# Antibody mutations against the lectin domain of hemolysin 4

The target is the ricin B-type lectin domain of hemolysin 4 from Aeromonas salmonicida.

Target sequence: RPVNLQLGGFDNRCLSAGAEHGLSAVTCDETSAAQSFIYDQYGRYVSALDTRRCLDGNNLGQLQSCRLSLGQRWEWKADSDALSNLSAHQLL

Starting antibody Fv, with heavy (HC) and light (LC) chains each numbered sequentially: VH: QVQLVQSGAEVKKPGSSVKVSCKASGYTFTDHGISWVRQAPGQGLEWIGGILLRSGKINYNAKFQGRVTITVDKSTTTAYMELSSLRSEDTAVYFCARLPPGLFALLMNVWGQGTTVTVSS VL: DIQMTQSPSSLSASVGDRVTITCKASQSINSYLAWYQQKPGKAPKFLIEAASWFESGVPDRFSGSGSGTDFTLTISSLQPEDFATYFCQQLFNYPITFGQGTKLEIK

Computed backbone of the complex, before any changes:
Amino acid sequence: RPVNLQLGGFDNRCLSAGAEHGLSAVTCDETSAAQSFIYDQYGRYVSALDTRRCLDGNNLGQLQSCRLSLGQRWEWKADSDALSNLSAHQLL
Amino acid sequence: QVQLVQSGAEVKKPGSSVKVSCKASGYTFTDHGISWVRQAPGQGLEWIGGILLRSGKINYNAKFQGRVTITVDKSTTTAYMELSSLRSEDTAVYFCARLPPGLFALLMNVWGQGTTVTVSS
Amino acid sequence: DIQMTQSPSSLSASVGDRVTITCKASQSINSYLAWYQQKPGKAPKFLIEAASWFESGVPDRFSGSGSGTDFTLTISSLQPEDFATYFCQQLFNYPITFGQGTKLEIK
């Protein structure tokens, strides 16, 4: 089921895919396919706009071709209130 | 209108303590964190520590461990930073800043106005 | 601990100039870096991050780039209100660390 990725430090800002799969934070729009992501069985956020493209913690400027790597696996850390990437972003 | 309002300037003697308050408004206080950063005159920014309110986890810079205590009062949406055994090198402007949840959890996009603490004999 | 090193520590420039400020991390922080602007007597203000996700409210003349260890903040055409001190901050891990700052002064 598609979700928007809200950026909790910013009022009404969501992650959006643009030209050439570039990423930016824009005003949230639940109807925009560019702001829609699917959390799949492998722990990846897959773009609803282009299902071959995934959010990659090692390359935050651009969606990357989906692959099974720790850099594309995401986990919500409830005790840290953080979305954590299994490769790129480890809060201690 | 998300806002952090800090307590007023303090003049302290060496060896004493200071407690700076940071009143938050305009957002759900318990969904975010509060970080404390200081800046000595003409110097850069130095992180002191912070608290994540959802988990209650507190992180201190090792440099201040043992001299700093960070607390919150959820009923007044106010965070506090207390620094003890003050020295002249603790003279600085002390800022609070909000820590967001999520991907950029260390990003400080909302800051208090700063509280000047002067430590002098 | 991740050390952040900025250069230059100060810079004199004229209105209309293109300026570049760099920040280097002691280890890879991927794209987890923010830039802040601070004017005298004021708190720092979040400006832009290296991944360029947060664009609203920041003039188009500011751009951030870089990944890994080397990062650049560019101001394409300097305006009078841009004379300030700029800090980078890694967003990668605790402890939170900043670059030492770059003071941008009017020539």
């Amino acid at each position: 089921r598609p979700v928007n990725l809200q950026l909790g430090g910013f009022d009404n800002r969501c992650l959006s895919a643009g030209a050439e799969h570039g990423l930016s934070a824009v005003t949230c729009d639940e109807t925009s396919a560019a702001q829609s992501f699917i959390y799949d069985q492998y722990g990846r956020y897959v773009s609803a706009l282009d299902t071959r493209r995934c959010l990659d913690g090692n390359n935050l400027g651009q969606l990357q071709s989906c692959r099974l790597s720790l850099g594309q696996r995401w986990e919500w850390k409830a005790d840290s209130d953080a979305l954590s990437n299994l490769s790129a972003h480890q809060l201690l | 209108q998300v806002q952090l309002v800090q307590s007023g300037a303090e003049v302290k003697k060496p060896g004493s303590s200071v407690k700076v308050s940071c009143k938050a408004s305009g957002y759900t206080f318990t969904d975010h964190g509060i970080s404390w950063v200081r800046q000595a005159p003409g110097q850069g920014l130095e992180w002191i520590g912070g608290i994540l309110l959802r988990s209650g986890k507190i992180n201190y810079n090792a440099k201040f461990q043992g001299r700093v205590t960070i607390t919150v009062d959820k009923s007044t949406t106010t965070a506090y930073m207390e620094l003890s055994s003050l020295r002249s090198e603790d003279t600085a402007v002390y800022f609070c800043a909000r820590l967001p949840p999520g991907l950029f959890a260390l990003l400080m996009n909302v800051w208090g106005q700063g509280t000047t603490v002067t430590v002098s004999s | 601990d991740i050390q952040m090193t900025q250069s230059p520590s100060s810079l004199s420039a004229s209105v209309g100039d293109r300026v570049t400020i760099t920040c280097k991390a002691s280890q890879s922080i991927n794209s987890y870096l923010a830039w802040y602007q601070q004017k005298p007597g004021k708190a720092p203000k979040f400006l832009i991050e290296a991944a360029s996700w947060f664009e609203s409210g920041v003039p188009d003349r500011f751009s951030g780039s870089g990944s890994g260890t080397d990062f650049t903040l560019t101001i394409s055409s300097l305006q009078p209100e841009d004379f300030a001190t700029y800090f980078c901050q890694q967003l990668f891990n605790y402890p939170i660390t900043f670059g030492q700052g770059t003071k941008l002064e009017i020539k």

All structures and binding outcomes here are computed predictions, not laboratory measurements.

## Step 1: HC D31K

Problem: HC Asp31, in CDR-H1, only grazes target Asp81. What does reversing its charge do?

Solution: Predicted binding is about the same, so the starting design remains the parent, the best design so far. Lys31 finds no lasting partner, which suggests that this position is too peripheral for its charge to matter much.

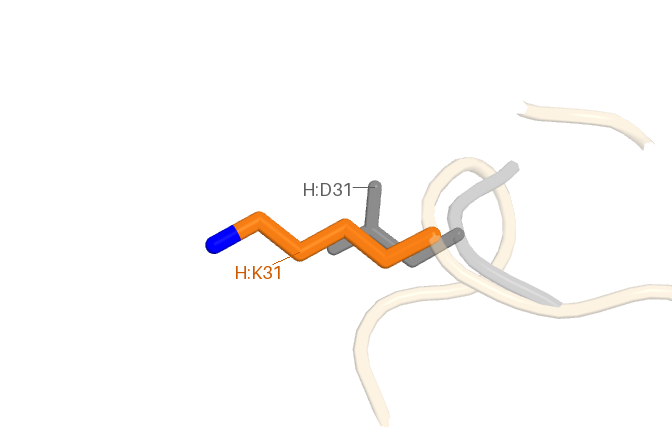
Close-up of HC D31K, with the old side chain gray and the new one orange; target residues, otherwise blue, are too distant to be drawn. Dashes in these pictures mark polar contacts in a single prediction; the text follows the consensus of the predictions, so the two can differ.

## Step 2: LC Y32L

Problem: LC Tyr32, in CDR-L1, rests against target Leu60 and His89. How does leucine fare in its place?

Solution: The mutation is predicted to leave binding essentially unchanged, and the parent stays. Leu32 keeps target Leu60 and trades His89 for Leu92, so an aliphatic side chain apparently serves about as well as the ring.

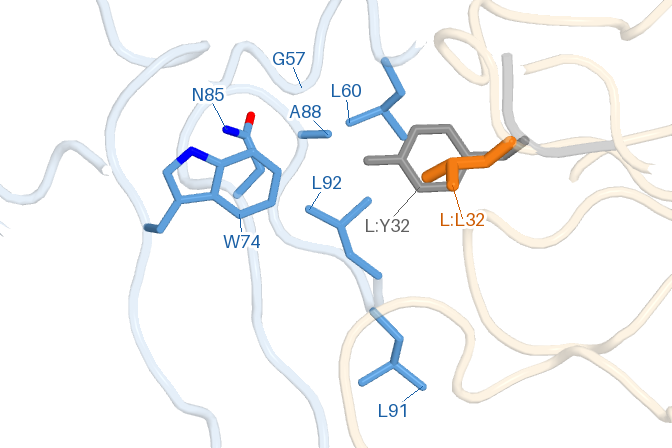
LC Y32L among target residues including Leu60, Ala88, Leu91 and Leu92.

## Step 3: HC K57F

Problem: HC Lys57, in CDR-H2, has no persistent contact with the target. What happens when it becomes phenylalanine?

Solution: This is predicted to impair binding and is not kept. The variant cannot be placed reliably on the target. Since the lysine has no contact to lose, the contacts do not explain the result.

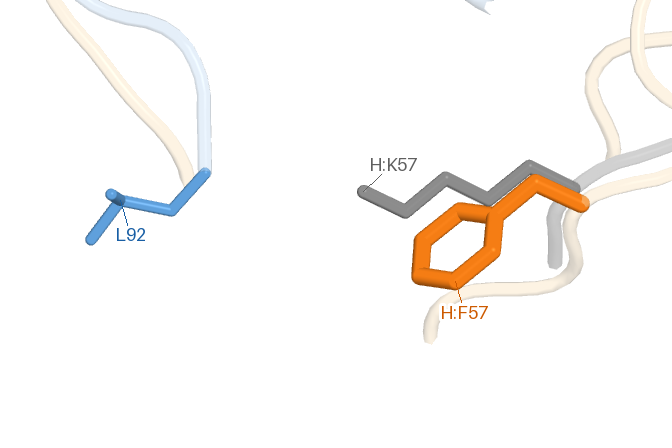
HC K57F overlaid on the parent's pose, with target Leu92.

## Step 4: HC N109S

Problem: HC Asn109, in CDR-H3, hydrogen-bonds to the backbone of target Gly9 and lies against Phe10. What follows from shortening it to serine?

Solution: Serine is predicted to improve binding, and this variant becomes the parent. Ser109 makes the same contacts, so they alone cannot account for the gain. Perhaps a smaller polar group fits more comfortably against this target loop.

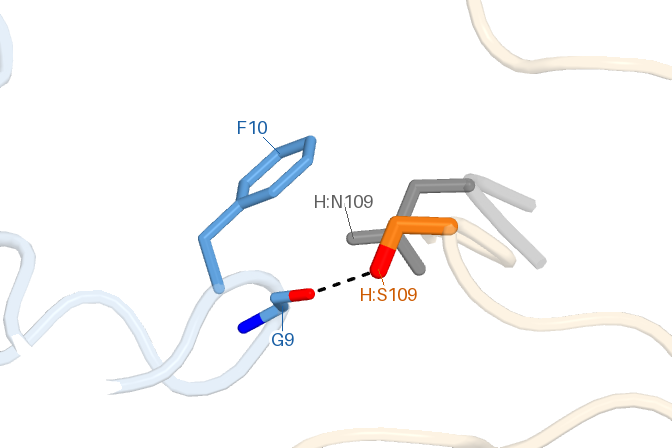
HC N109S beside target Gly9 and Phe10.

## Step 5: HC L106T

Problem: In the new parent, HC Leu106 of CDR-H3 does not consistently touch the target. Does a change to threonine matter?

Solution: It is predicted to impair binding severely, so leucine stays. No dependable bound arrangement emerges, and direct contacts offer no explanation. One possibility is that leucine supports the shape of CDR-H3 in a way that the polar, beta-branched threonine cannot.

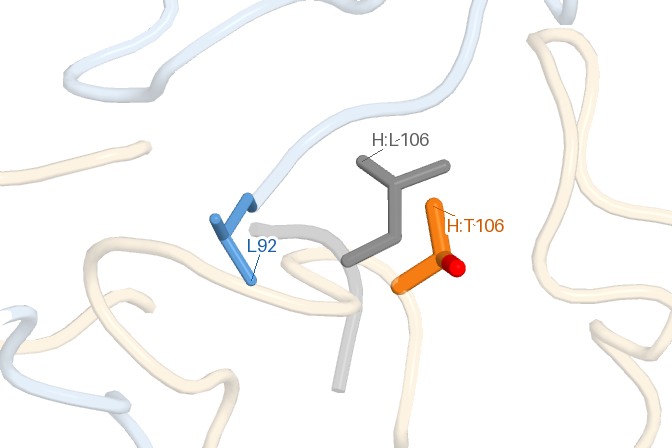
HC L106T near target Leu92.

## Step 6: HC A105P

Problem: HC Ala105, also in CDR-H3, sits against target Ala82. What does proline do here?

Solution: The mutation is predicted to improve binding and joins HC N109S in the parent. Pro105 retains target Ala82 and reaches Leu91, while HC Pro101 now meets target Asp81. Proline adds nonpolar surface and restricts the backbone, which may hold the loop in a shape suited to the target.

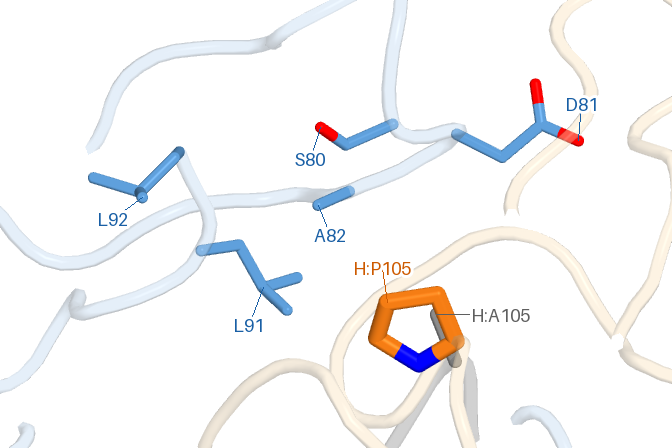
HC A105P with target Ser80, Asp81, Ala82, Leu91 and Leu92.

## Step 7: HC P105K

Problem: HC Pro105 touches target Ala82 and Leu91, with the acidic Asp81 nearby. How does lysine compare?

Solution: Lysine is predicted to impair binding greatly, and proline is retained. The modelled complex is too uncertain to assign contacts. A long, charged side chain probably suits these nonpolar partners less than alanine or proline does, and the backbone restraint is lost too.

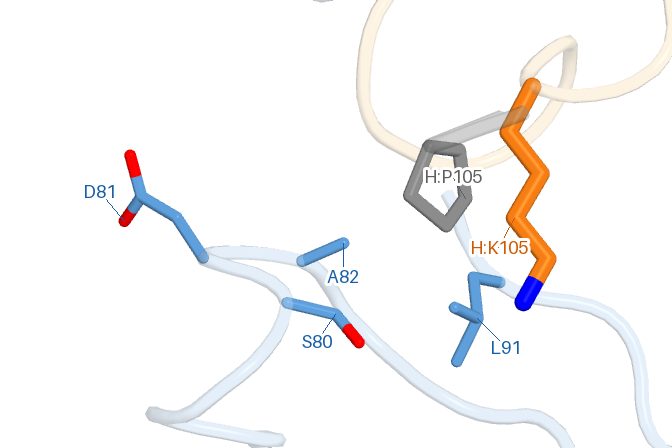
HC P105K with target Ser80, Asp81, Ala82 and Leu91.

## Step 8: HC L103G

Problem: HC Leu103, in CDR-H3, nestles against the target strand residues Trp74 and Leu83. What is the effect of glycine?

Solution: Predicted binding is heavily impaired, and the parent stands. The variant has no well-defined position on the target. Removing the side chain likely leaves a hydrophobic patch uncovered and makes the loop more flexible.

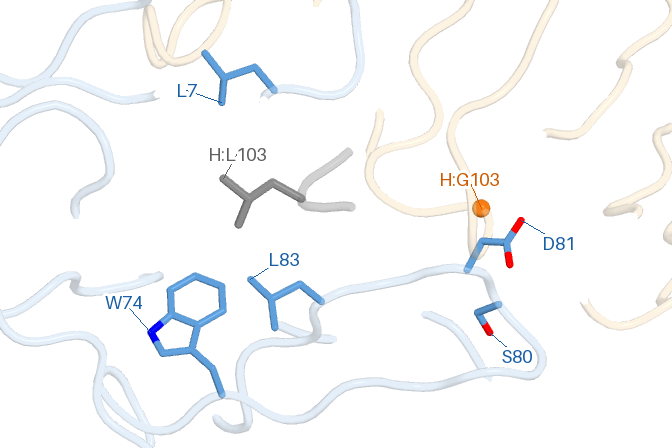
HC L103G overlaid on the parent's pose, with target residues including Leu7, Trp74 and Leu83.

## Step 9: HC L52Y

Problem: HC Leu52, in CDR-H2, lies along target Ser80 and Asp81. What comes of putting tyrosine there?

Solution: The change is predicted to impair binding sharply and is dropped. Tyr52 keeps target Ser80 but loses Asp81, while HC Ser55 gains packing and a hydrogen bond with target Asp79. The larger ring may shift CDR-H2 along the target, though these modest changes hardly explain so large an effect.

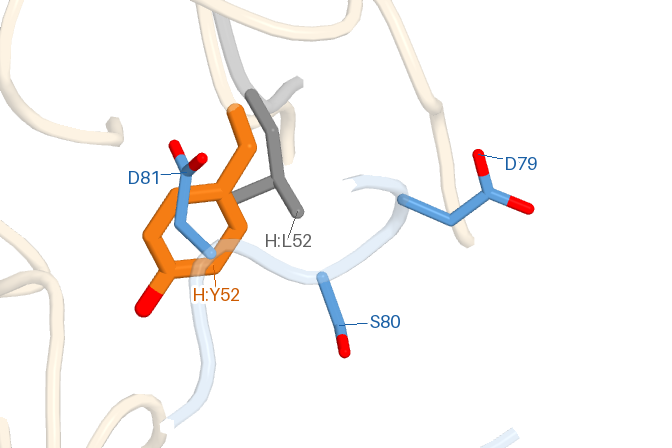
HC L52Y beside target Asp79, Ser80 and Asp81.

## Step 10: HC S109N

Problem: With HC Pro105 in place, HC Ser109 rests against target Gly9. What happens if asparagine returns in this setting?

Solution: The reversal is predicted to impair binding strongly, so serine stays. Asn109 again bonds to the target Gly9 backbone and touches Phe10, but HC Pro101 loses target Asp81, HC Leu103 loses target Leu83, and HC Arg98 loses its salt bridge to target Asp11. The longer residue seems to make its local contacts at the expense of the rest of CDR-H3.

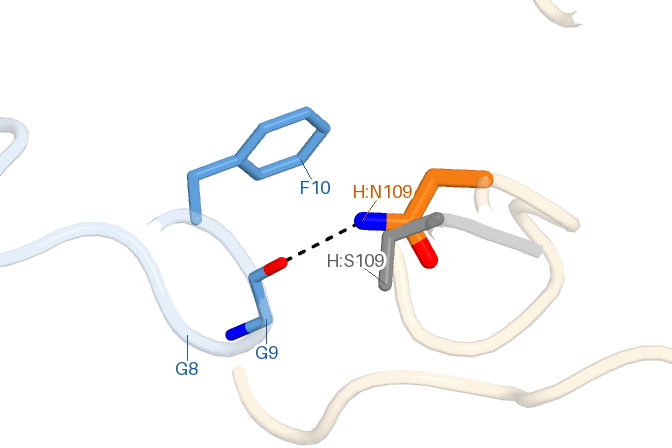
HC S109N beside target Gly8, Gly9 and Phe10.

## Step 11: HC L106F

Problem: HC Leu106 now just brushes target Leu91. How does a larger hydrophobic residue, phenylalanine, perform?

Solution: Phenylalanine is predicted to impair binding by a wide margin and is set aside. It makes no stable target contact, and elsewhere HC Arg98 loses its salt bridge to target Asp11 as HC Arg54 gains one to target Asp81. Taken with step 5, this suggests that the loop depends on leucine's particular size and shape.

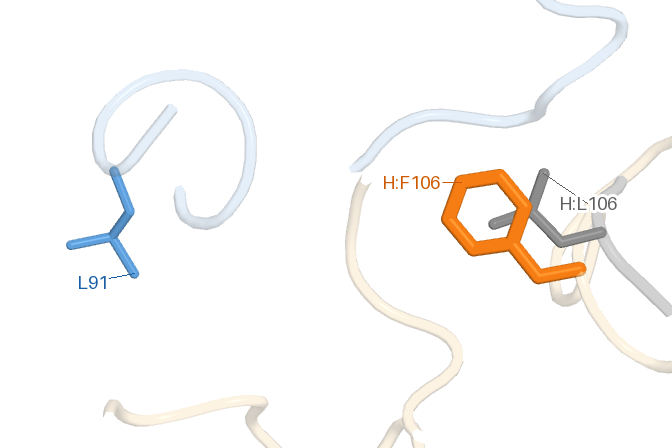
HC L106F near target Leu91.

## Step 12: LC W53I

Problem: LC Trp53, in CDR-L2, contacts target Leu7, Leu15, Leu23 and Leu60. What does isoleucine do among these leucines?

Solution: It is predicted to impair binding drastically, and tryptophan remains. No trustworthy placement is found for the variant. Although hydrophobic, isoleucine is probably too small to span the patch that the broad indole ring covers.

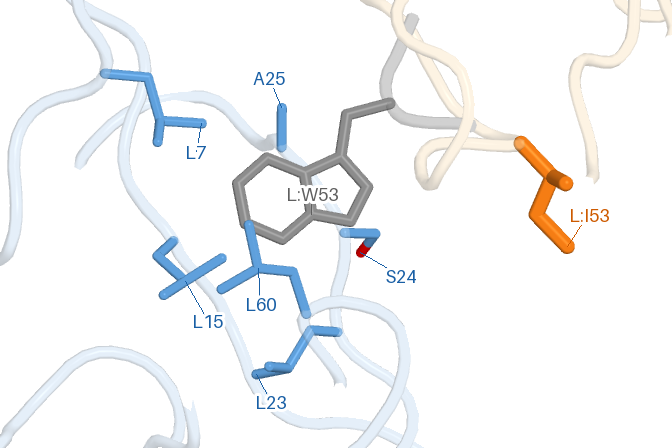
LC W53I overlaid on the parent's pose, with target residues including Leu7, Leu15, Leu23 and Leu60.

## Step 13: LC N30W

Problem: LC Asn30, in CDR-L1, hydrogen-bonds to target Asn58. What results from exchanging it for tryptophan?

Solution: The exchange is predicted to impair binding severely and is not carried forward. Trp30 spreads over target Gly57, Asn58, Leu70, Gly71, Asn85 and Ser87, but the hydrogen bond is gone, and HC Leu52 and Pro101 lose target Asp81. A bulky ring may cover polar groups without satisfying them and nudge the antibody out of position.

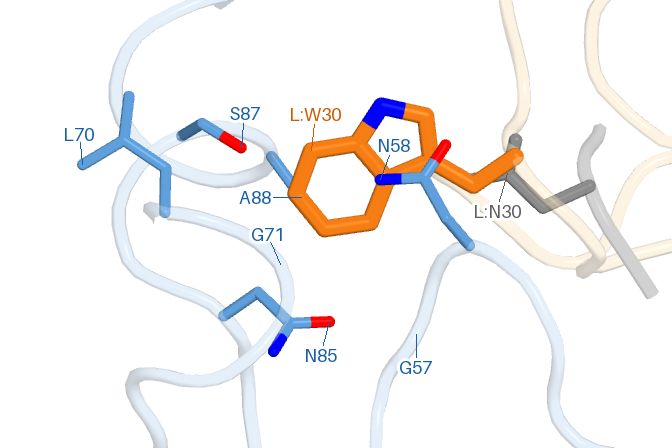
LC N30W among target residues including Gly57, Asn58, Leu70 and Asn85.

## Step 14: HC L52D

Problem: HC Leu52 still leans on target Ser80 and Asp81. What about aspartate, similar in shape but negatively charged?

Solution: Aspartate is predicted to impair binding greatly, leaving the parent as it is. The way this variant sits on the target is unresolved, but repulsion from target Asp81 is a plausible cause. With the tyrosine result, this points to a preference for a medium-sized nonpolar residue.

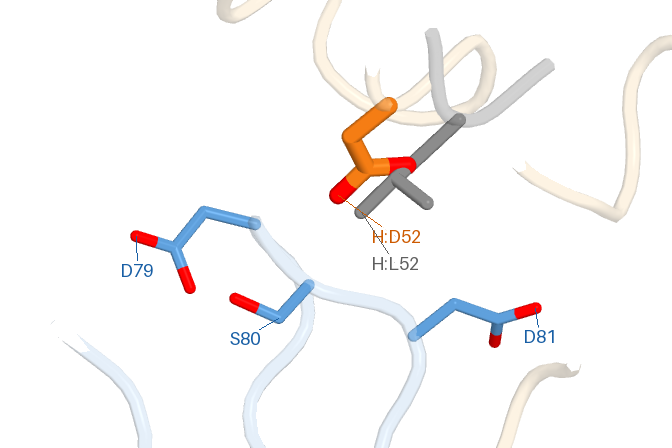
HC L52D beside target Asp79, Ser80 and Asp81.

## Step 15: HC G102M

Problem: HC Gly102, in CDR-H3, forms backbone-to-backbone hydrogen bonds with target Asp81 and Leu83. What happens when it acquires a methionine side chain?

Solution: Predicted binding is profoundly impaired, so glycine is kept. No convincing complex is obtained. Backbone pairing brings the chains very close, and there is probably no room for methionine without pushing them apart.

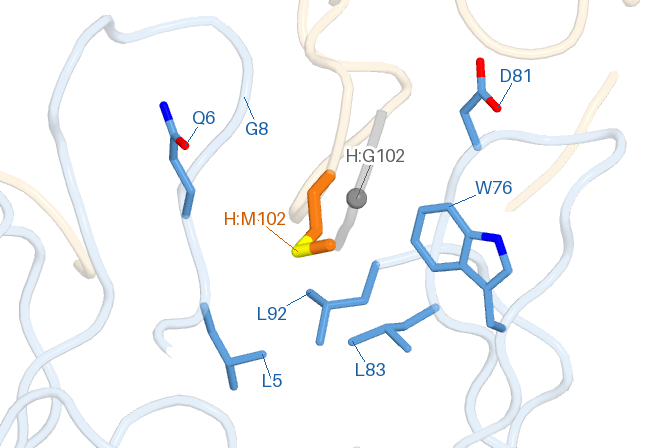
HC G102M among target residues including Gly8, Trp76, Asp81 and Leu83.

## Step 16: HC H32E

Problem: HC His32, in CDR-H1, has no regular target partner in the parent. How does glutamate compare?

Solution: This mutation is predicted to impair binding and is discarded. Glu32 has no regular partner either, so contacts leave the result unexplained. Longer-range repulsion from target Asp11 and Asp81 may contribute.

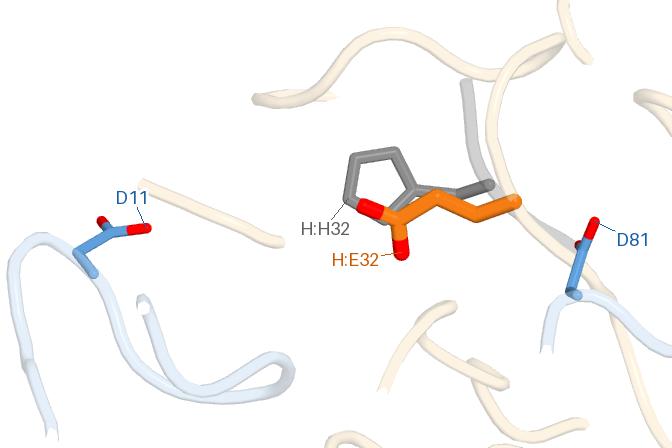
HC H32E with target Asp11 and Asp81.

## Step 17: LC F54L

Problem: LC Phe54, in CDR-L2, makes only glancing contact with target Ala25. What does leucine change?

Solution: Leucine is predicted to improve binding, and the variant becomes the parent. The Leu54 backbone hydrogen-bonds to target Arg13. LC Trp53 adds target Ser24, and LC Glu55 meets target Gly9 and bonds to the Phe10 backbone. The smaller side chain may let CDR-L2 settle closer, outweighing the lost contacts of HC Arg98 with target Asp11 and LC Phe46 with target Phe10.

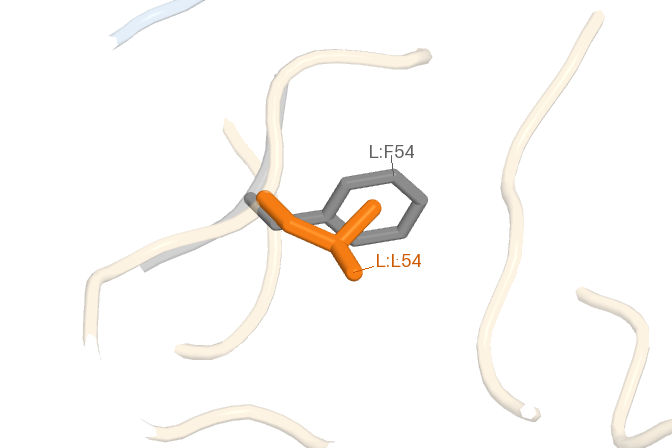
LC F54L, with no target residue near enough to be drawn.

## The resulting design

The best design overall carries HC A105P/N109S and LC F54L, which together are predicted to improve binding greatly over the start.

Final sequence: VH: QVQLVQSGAEVKKPGSSVKVSCKASGYTFTDHGISWVRQAPGQGLEWIGGILLRSGKINYNAKFQGRVTITVDKSTTTAYMELSSLRSEDTAVYFCARLPPGLFPLLMSVWGQGTTVTVSS VL: DIQMTQSPSSLSASVGDRVTITCKASQSINSYLAWYQQKPGKAPKFLIEAASWLESGVPDRFSGSGSGTDFTLTISSLQPEDFATYFCQQLFNYPITFGQGTKLEIK

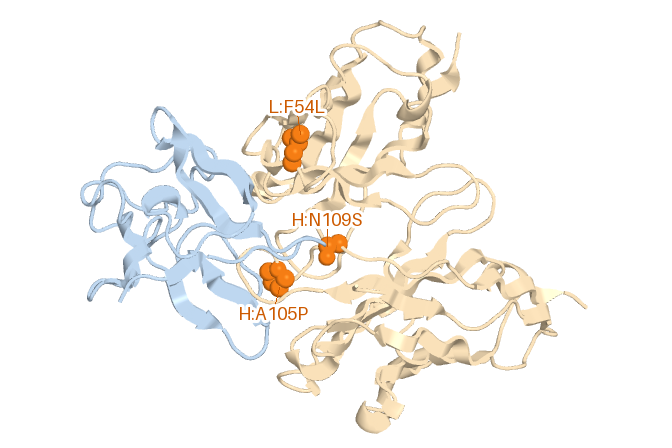
The whole final complex, with the target pale blue, the antibody pale orange and the side chains that differ from the start as orange spheres.

## What this target wants from a binder

The predictions favor well-fitted hydrophobic anchors: a broad aromatic ring, LC Trp53, over target Leu7, Leu15, Leu23 and Leu60, and an aliphatic side chain, HC Leu103, against target Trp74 and Leu83. Beside the latter, they favor glycine at HC 102, whose backbone pairs with target Asp81 and Leu83.

Around these anchors, compact residues are preferred: proline at HC 105 against target Ala82, serine at HC 109 by the target's Gly8 and Gly9 loop, leucine at HC 52 against target Ser80, and a hydrogen-bonding asparagine at LC 30 facing target Asn58. Leucine is also favored at LC 54 and HC 106, possibly for the way it seats each loop.

The predictions argue against shrinking the anchors, giving HC 102 a large side chain, and placing bulky rings at HC 52, HC 106 or LC 30, even where a ring touches more of the target. They also disfavor acidic residues at HC 32 and HC 52, near target Asp81, and lysine at HC 105. Residues with little direct contact, such as HC Lys57 and HC Leu106, can still matter to predicted binding and should not be assumed free to change.